The target is an EndoU domain-containing protein from Glycomycetaceae, possibly just one domain of it, and the binder is a 120-residue nanobody.

Target sequence: MNKPHNVSWSDLLHIVHGDPDNERKGGHMHGTGRPGKTEFPASWDEEDIAQALRAVATSPAVTHERPRGNWFADGQHRGVTIRAVVRSNGSIEAGWPLEGPGVKRNPR

Starting nanobody: QVQLQESGGGLVQPGGSLRLSCAASGSIGSIFSMGWYRQTPGNQRELVATIAVLDITNYADSLKGRFTISRENAENTVYLQMNSLKPEDTAIYYCKYLTMLPGGGINAYWGQGTQVTVSS

Predicted structure:
């Protein structure tokens, strides 16, 4: 039985496209243009982003528990260093690229 | 059980236009996004455009202004309007639907592709 770190519809929408009413939350797909946010490489679509987050959550290089009991899981996927936020139940709450080929950092 | 059917490809002169269509049949579930990709021989498939829930669109930077993605109000048909076509746009164009299960599973469905050839 596979036990992947799943991402819900609403969490994936937030991660890739962001919230319409809150430019400070999410929106990491290439071309979203949100101030202060990083963007995944232009060649990555929503499926690529979801797969990368699941891969990093499953096999992180570094983890860090946060005060709420969720976790940062940091790792590399296809040359991109990624931070995933994983809930205590294992689901992926958030994530973004930190650096790597094709990663863009939007000005604040 | 789910089948994607592309149409609208063909031969067109430089400067011309084509409209590609992709319809999904069968029980496809909840569609997260639909998109168009293209591939030339010897190269990786590249993203052309996507349209996600809430009609959020994304385009390859080099194609903005010439190509427009849209969908029918029903979720099962996506279109690509291609204007001002250039020989560089010659490729096989594929549609992709991305669906999500309630538990967070992700399924991708690809069409078989339709050839677009831009030549004088």
């Amino acid at each position: 039985m596979n036990k992947p770190h799943n991402v819900s519809w609403s969490d994936l929408l937030h991660i890739v496209h962001g919230d319409p009413d809150n430019e400070r939350k999410g929106g990491h797909m290439h071309g979203t243009g949100r101030p202060g946010k990083t963007e995944f490489p232009a060649s990555w679509d929503e499926e690529d982003i979801a797969q990368a987050l699941r891969a990093v959550a499953t096999s992180p290089a570094v983890t860090h528990e946060r005060p709420r009991g969720n976790w940062f899981a940091d790792g590399q996927h296809r040359g991109v260093t990624i931070r995933a936020v994983v809930r205590s139940n294992g689901s992926i709450e958030a994530g973004w690229p930190l650096e790597g080929p094709g990663v863009k950092r939007n000005p604040r | 059980q789910v089948q994607l059917q592309e149409s609208g490809g063909g031969l067109v002169q430089p400067g011309g236009s084509l409209r590609l269509s992709c319809a999904a049949s069968g029980s496809i579930g909840s569609i997260f996004s639909m998109g168009w990709y293209r591939q030339t021989p010897g190269n990786q498939r590249e993203l052309v455009a996507t349209i996600a829930v809430l009609d959020i669109t994304n385009y390859a930077d080099s194609l903005k202004g010439r190509f427009t993605i849209s969908r029918e109000n029903a979720e099962n048909t996506v279109y690509l309007q291609m204007n001002s076509l250039k020989p560089e746009d010659t490729a096989i164009y594929y549609c992709k639907y991305l669906t999500m299960l309630p538990g967070g599973g992700i399924n991708a469905y690809w069409g078989q592709g339709t050839q677009v050839t831009v030549s004088s």

The site spans the target's helical residues W9, L12, L13, V16, H17, E46, E47, A50, Q51 and R54, and its loop residues N6, V7, S8, M29, H30, A42, W44 and D45. Numbering runs sequentially along each chain, with no antibody scheme. However plausible they look, all structures and binding effects here are computed, not measured.

Every substitution is in the nanobody. Each candidate is built from and compared with the baseline, the best design so far.

## G103->R

G103 in CDR3 hydrogen-bonds through its backbone to the target's N6. What is the predicted effect of G103->R on binding?

Negligible. Arginine only grazes N6, so that bond seems dispensable. The baseline stays.

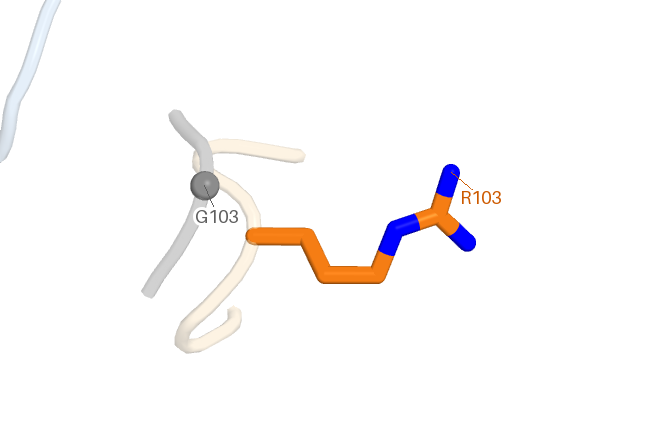
G103->R has no target residue near enough to draw; close-ups show old side chains in gray, new ones in orange and target residues in blue. These views use one predicted model apiece and draw its polar contacts as dashes; a bond that most other predictions lack is treated as absent in the text.

## A52->V and A108->S

A52 in CDR2 rests against the target's H17, while A108 in CDR3 brushes its E47. Do A52->V and A108->S together compromise predicted binding?

No, they improve it, and both enter the baseline. Valine keeps the H17 contact, and serine hydrogen-bonds to E47. The nanobody's T50 also gains a hydrogen bond and packing with the target's E46, while its S30 and V53 lose contact with the target's W9 and L13, respectively. The added polar bonds may help, but neither substitution can be credited alone.

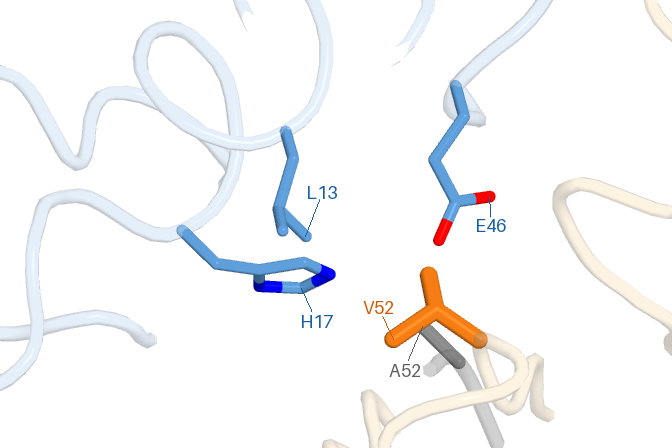
A52->V with the target's L13, H17 and E46.

## S33->P

S33 in CDR1 lightly touches the target's E46. Which way does predicted affinity move with S33->P?

Sharply downward, with no reliable pose. Proline lacks a backbone NH and restricts the chain, which may distort CDR1.

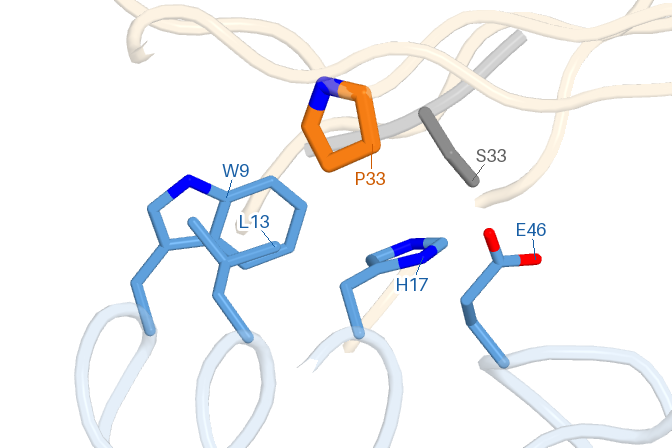
S33->P with the target's W9, L13, H17 and E46.

## G104->D

G104 in CDR3 skims the target's N6 and V7. What does G104->D do to predicted binding?

Very little, so the baseline stays. Aspartate finds no lasting partner. The nanobody's G103 loses its bond to N6, and its I106 meets the target's A50. This part of the loop appears adaptable.

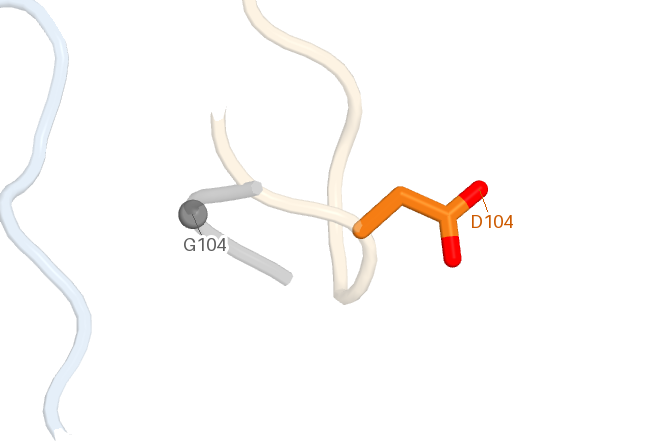
G104->D, with the old binder laid onto the new pose and no target residue near enough to draw.

## S33->I

The baseline still has S33 at the edge of the target's E46. Does S33->I compromise predicted binding?

Yes, severely, and no convincing pose emerges. With proline also unsuccessful, the position may need a small or polar side chain.

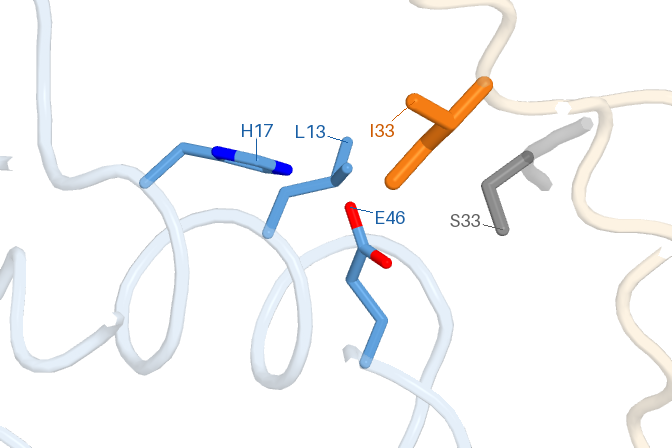
S33->I with the target's L13, H17 and E46.

## F32->W

F32 in CDR1 sits against the target's W9, L12, L13 and E46. Where does F32->W take predicted affinity?

Far downward, leaving the pose uncertain. Tryptophan is also aromatic, but its larger ring system may not fit this mostly hydrophobic patch.

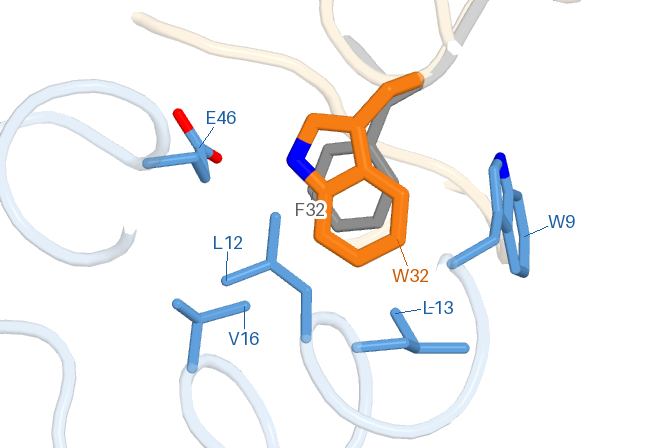
F32->W, laid onto the earlier pose, with the target's W9, L12, L13, V16 and E46.

## G103->Y

G103 still offers its backbone to the target's N6. What is the predicted binding consequence of G103->Y?

Essentially none, and glycine stays. Tyrosine keeps the backbone bond. Since arginine is tolerated too, the side chain here probably matters little.

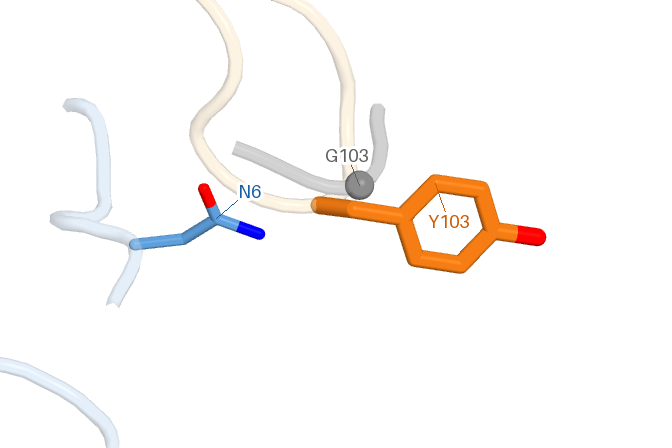
G103->Y with the target's N6.

## T50->S

T50 in CDR2 both hydrogen-bonds to and packs against the target's E46. Is predicted binding compromised by T50->S?

Yes, badly. Serine preserves the hydrogen bond but loses the packing, suggesting that threonine's methyl group fills space or steadies the hydroxyl.

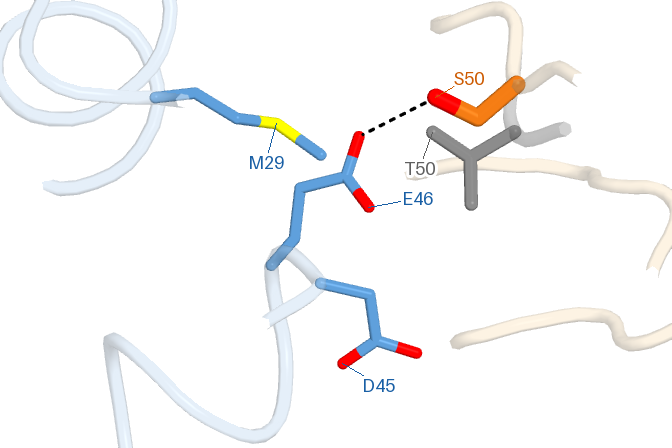
T50->S with the target's M29, D45 and E46.

## F32->H and V52->A

F32 lies on the target's W9, L12, L13 and E46, and V52 on its H17. Which way does predicted affinity move with F32->H plus V52->A?

Steeply downward, with no dependable pose. Histidine is more polar than phenylalanine and alanine is smaller than valine, so both could weaken packing. Their effects cannot be separated.

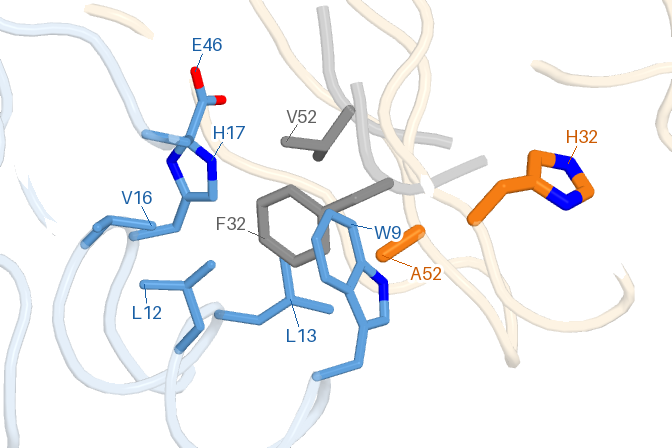
F32->H and V52->A with the target's W9, L12, L13, V16, H17 and E46.

## I31->V

I31 in CDR1 makes only glancing contact with the target's W9. What is the predicted effect of I31->V?

Minimal, and isoleucine stays. Valine touches W9 just as lightly, presumably because it is similarly branched and nonpolar.

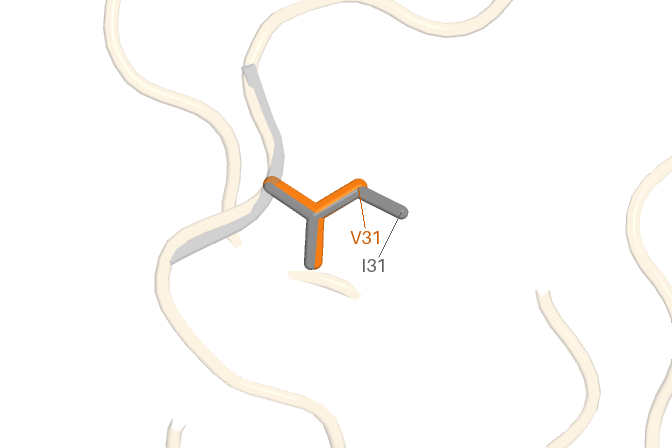
I31->V, with no target residue near enough to draw.

## L98->R

L98 in CDR3 leans on the target's E46 and E47. Does L98->R compromise predicted binding?

Yes, heavily, and no trustworthy pose is found. A positive charge might seem suited to two glutamates, but the nanobody's K96 already pairs with the target's D45 and E47. Position 98 may need nonpolar packing instead.

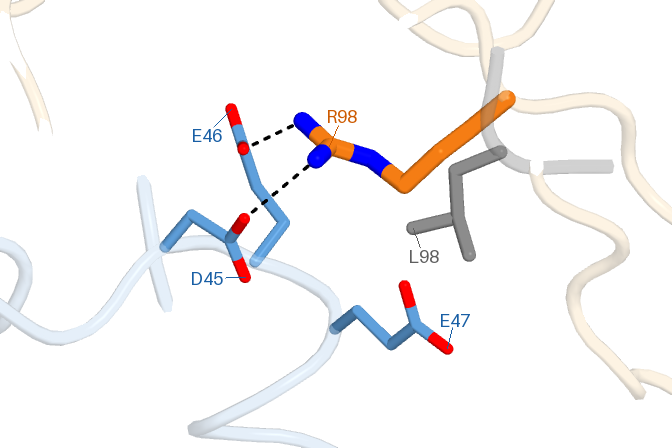
L98->R with the target's D45, E46 and E47.

## I31->D

I31 remains at the fringe of the target's W9. Which direction does predicted affinity take with I31->D?

Strongly downward. Aspartate packs against W9, but the pose shifts and the nanobody's F32 loses the target's W9, L12 and L13. Since valine is tolerated, the likely problem is charge beside this hydrophobic patch.

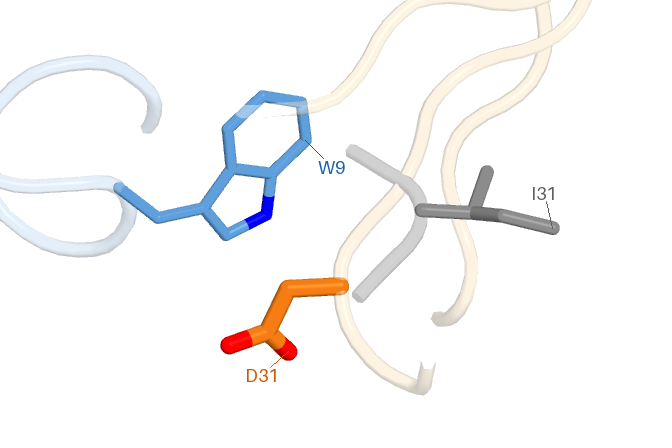
I31->D with the target's W9.

## N58->M

N58 in CDR2 contacts the target's M29. What is the predicted binding consequence of N58->M?

A steep decline, with no credible pose. Methionine's length or its lack of an amide may be responsible, but the contacts do not settle this.

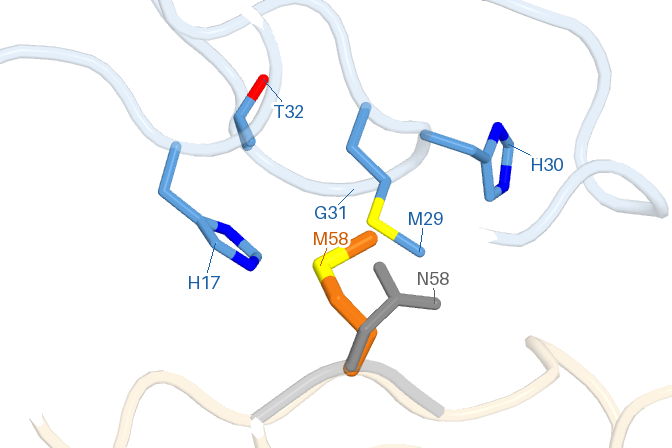
N58->M, laid onto the earlier pose, with the target's H17, M29, H30, G31 and T32.

## T50->Q

T50 still provides packing and a hydrogen bond to the target's E46. Does T50->Q compromise predicted binding?

Yes, greatly, and the pose becomes uncertain. Glutamine can donate hydrogen bonds but is longer. With serine also falling short, threonine's particular shape seems to matter.

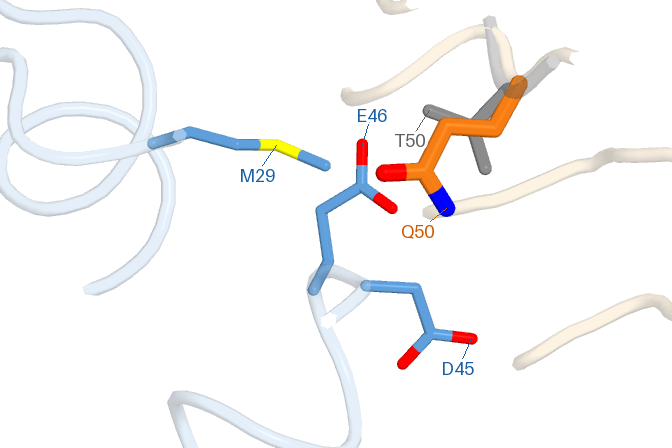
T50->Q, laid onto the earlier pose, with the target's M29, D45 and E46.

## M100->I

M100 in CDR3 touches the target's S8, W9 and L12. Which way does predicted affinity move with M100->I?

Upward, making this the new baseline. Isoleucine gives up S8 but keeps W9 and L12. The nanobody's I31 gains a backbone hydrogen bond to W9, and its I106 reaches the target's R54. A stiffer side chain, branched near the backbone, may seat the loops better.

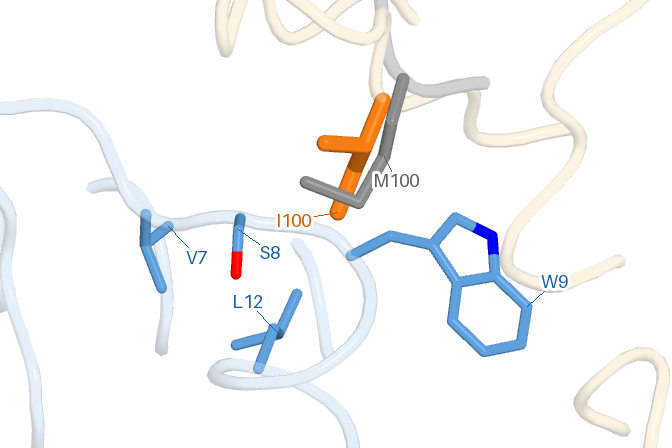
M100->I with the target's V7, S8, W9 and L12.

## I100->L

I100 now rests on the target's W9 and L12. What does I100->L bring to predicted binding?

Decline, so isoleucine stays. Leucine keeps both contacts, and the nanobody's I106 adds one with the target's A50, so contacts do not explain the loss. Branch position may matter.

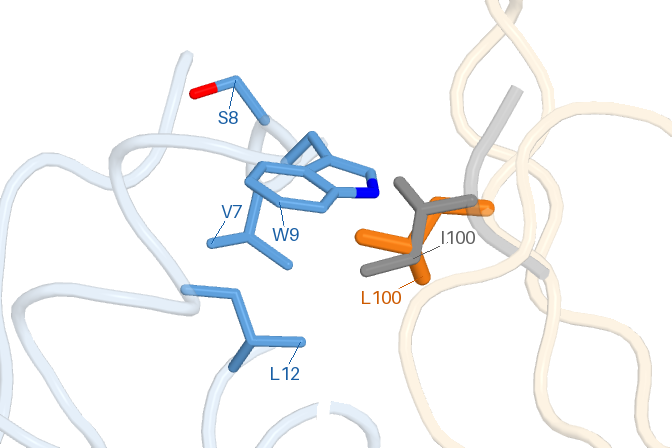
I100->L with the target's V7, S8, W9 and L12.

## S108->E

S108 in CDR3 hydrogen-bonds to the target's E47. Is predicted binding compromised by S108->E?

Yes, drastically. The nanobody adopts a different pose, where glutamate forms a salt bridge with the target's R105. Repulsion from E47 probably disfavors the original arrangement.

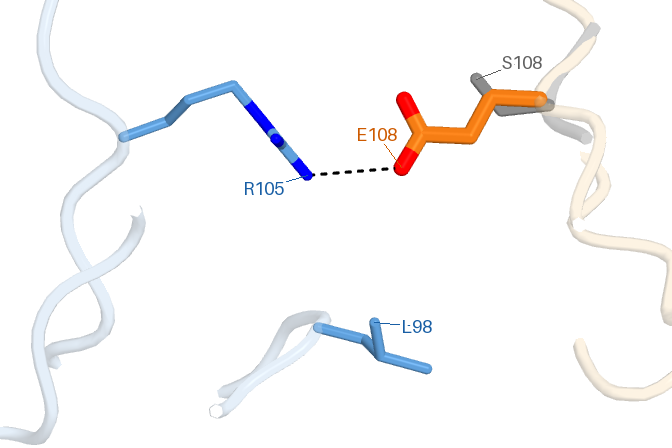
S108->E, with the old binder laid onto the new pose, beside the target's L98 and R105.

## L98->F

The nanobody's L98 still lies against the target's E46 and E47. Where does L98->F take predicted affinity?

Upward, and the substitution is kept. Phenylalanine holds both contacts and also reaches the target's L12. Unlike arginine, it adds bulk without charge, plausibly linking the glutamates' carbon chains to the hydrophobic patch.

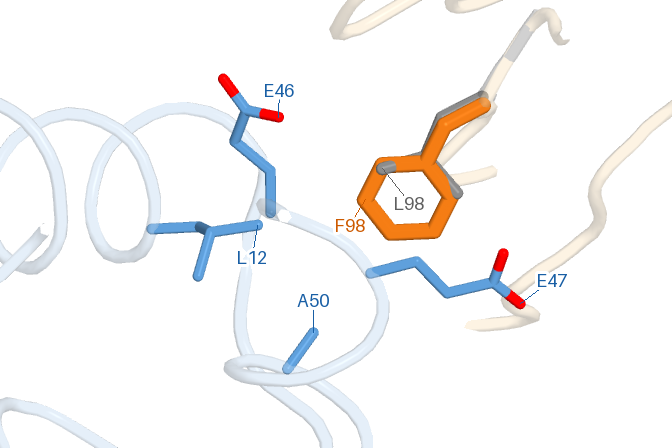
L98->F with the target's L12, E46, E47 and A50.

## What the predictions favor

The best design carries A52->V, L98->F, M100->I and A108->S. It has a confidently modelled interface and is predicted to bind far better than the starting nanobody.

Final nanobody: QVQLQESGGGLVQPGGSLRLSCAASGSIGSIFSMGWYRQTPGNQRELVATIVVLDITNYADSLKGRFTISRENAENTVYLQMNSLKPEDTAIYYCKYFTILPGGGINSYWGQGTQVTVSS

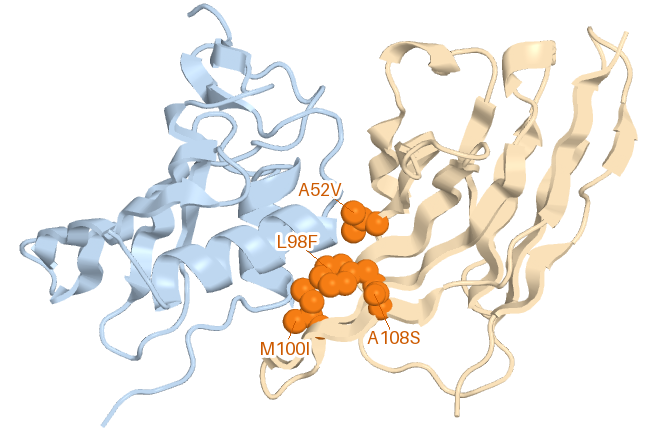
The final complex, with the target pale blue, the binder pale orange and side chains that differ from the start as orange spheres.

The predictions favor well-fitted nonpolar side chains on the target's W9, L12, L13 and V16. The nanobody covers this patch with F32, F98 and I100, while its V52 and I56 meet the target's H17. Shape counts: phenylalanine beats tryptophan at 32, and isoleucine beats methionine and leucine at 100.

The target's acidic D45, E46 and E47 are met by precisely placed polar partners: the nanobody's Y37 for D45, T50 for E46, S108 for E47, and K96 for both D45 and E47. Serine appears best left at nanobody position 33 and asparagine at 58, whereas 103 and 104 tolerate the changes tried.

The predictions argue against charge at nanobody positions 31 and 98, an acid at 108, proline or isoleucine at 33, and shortening or lengthening T50.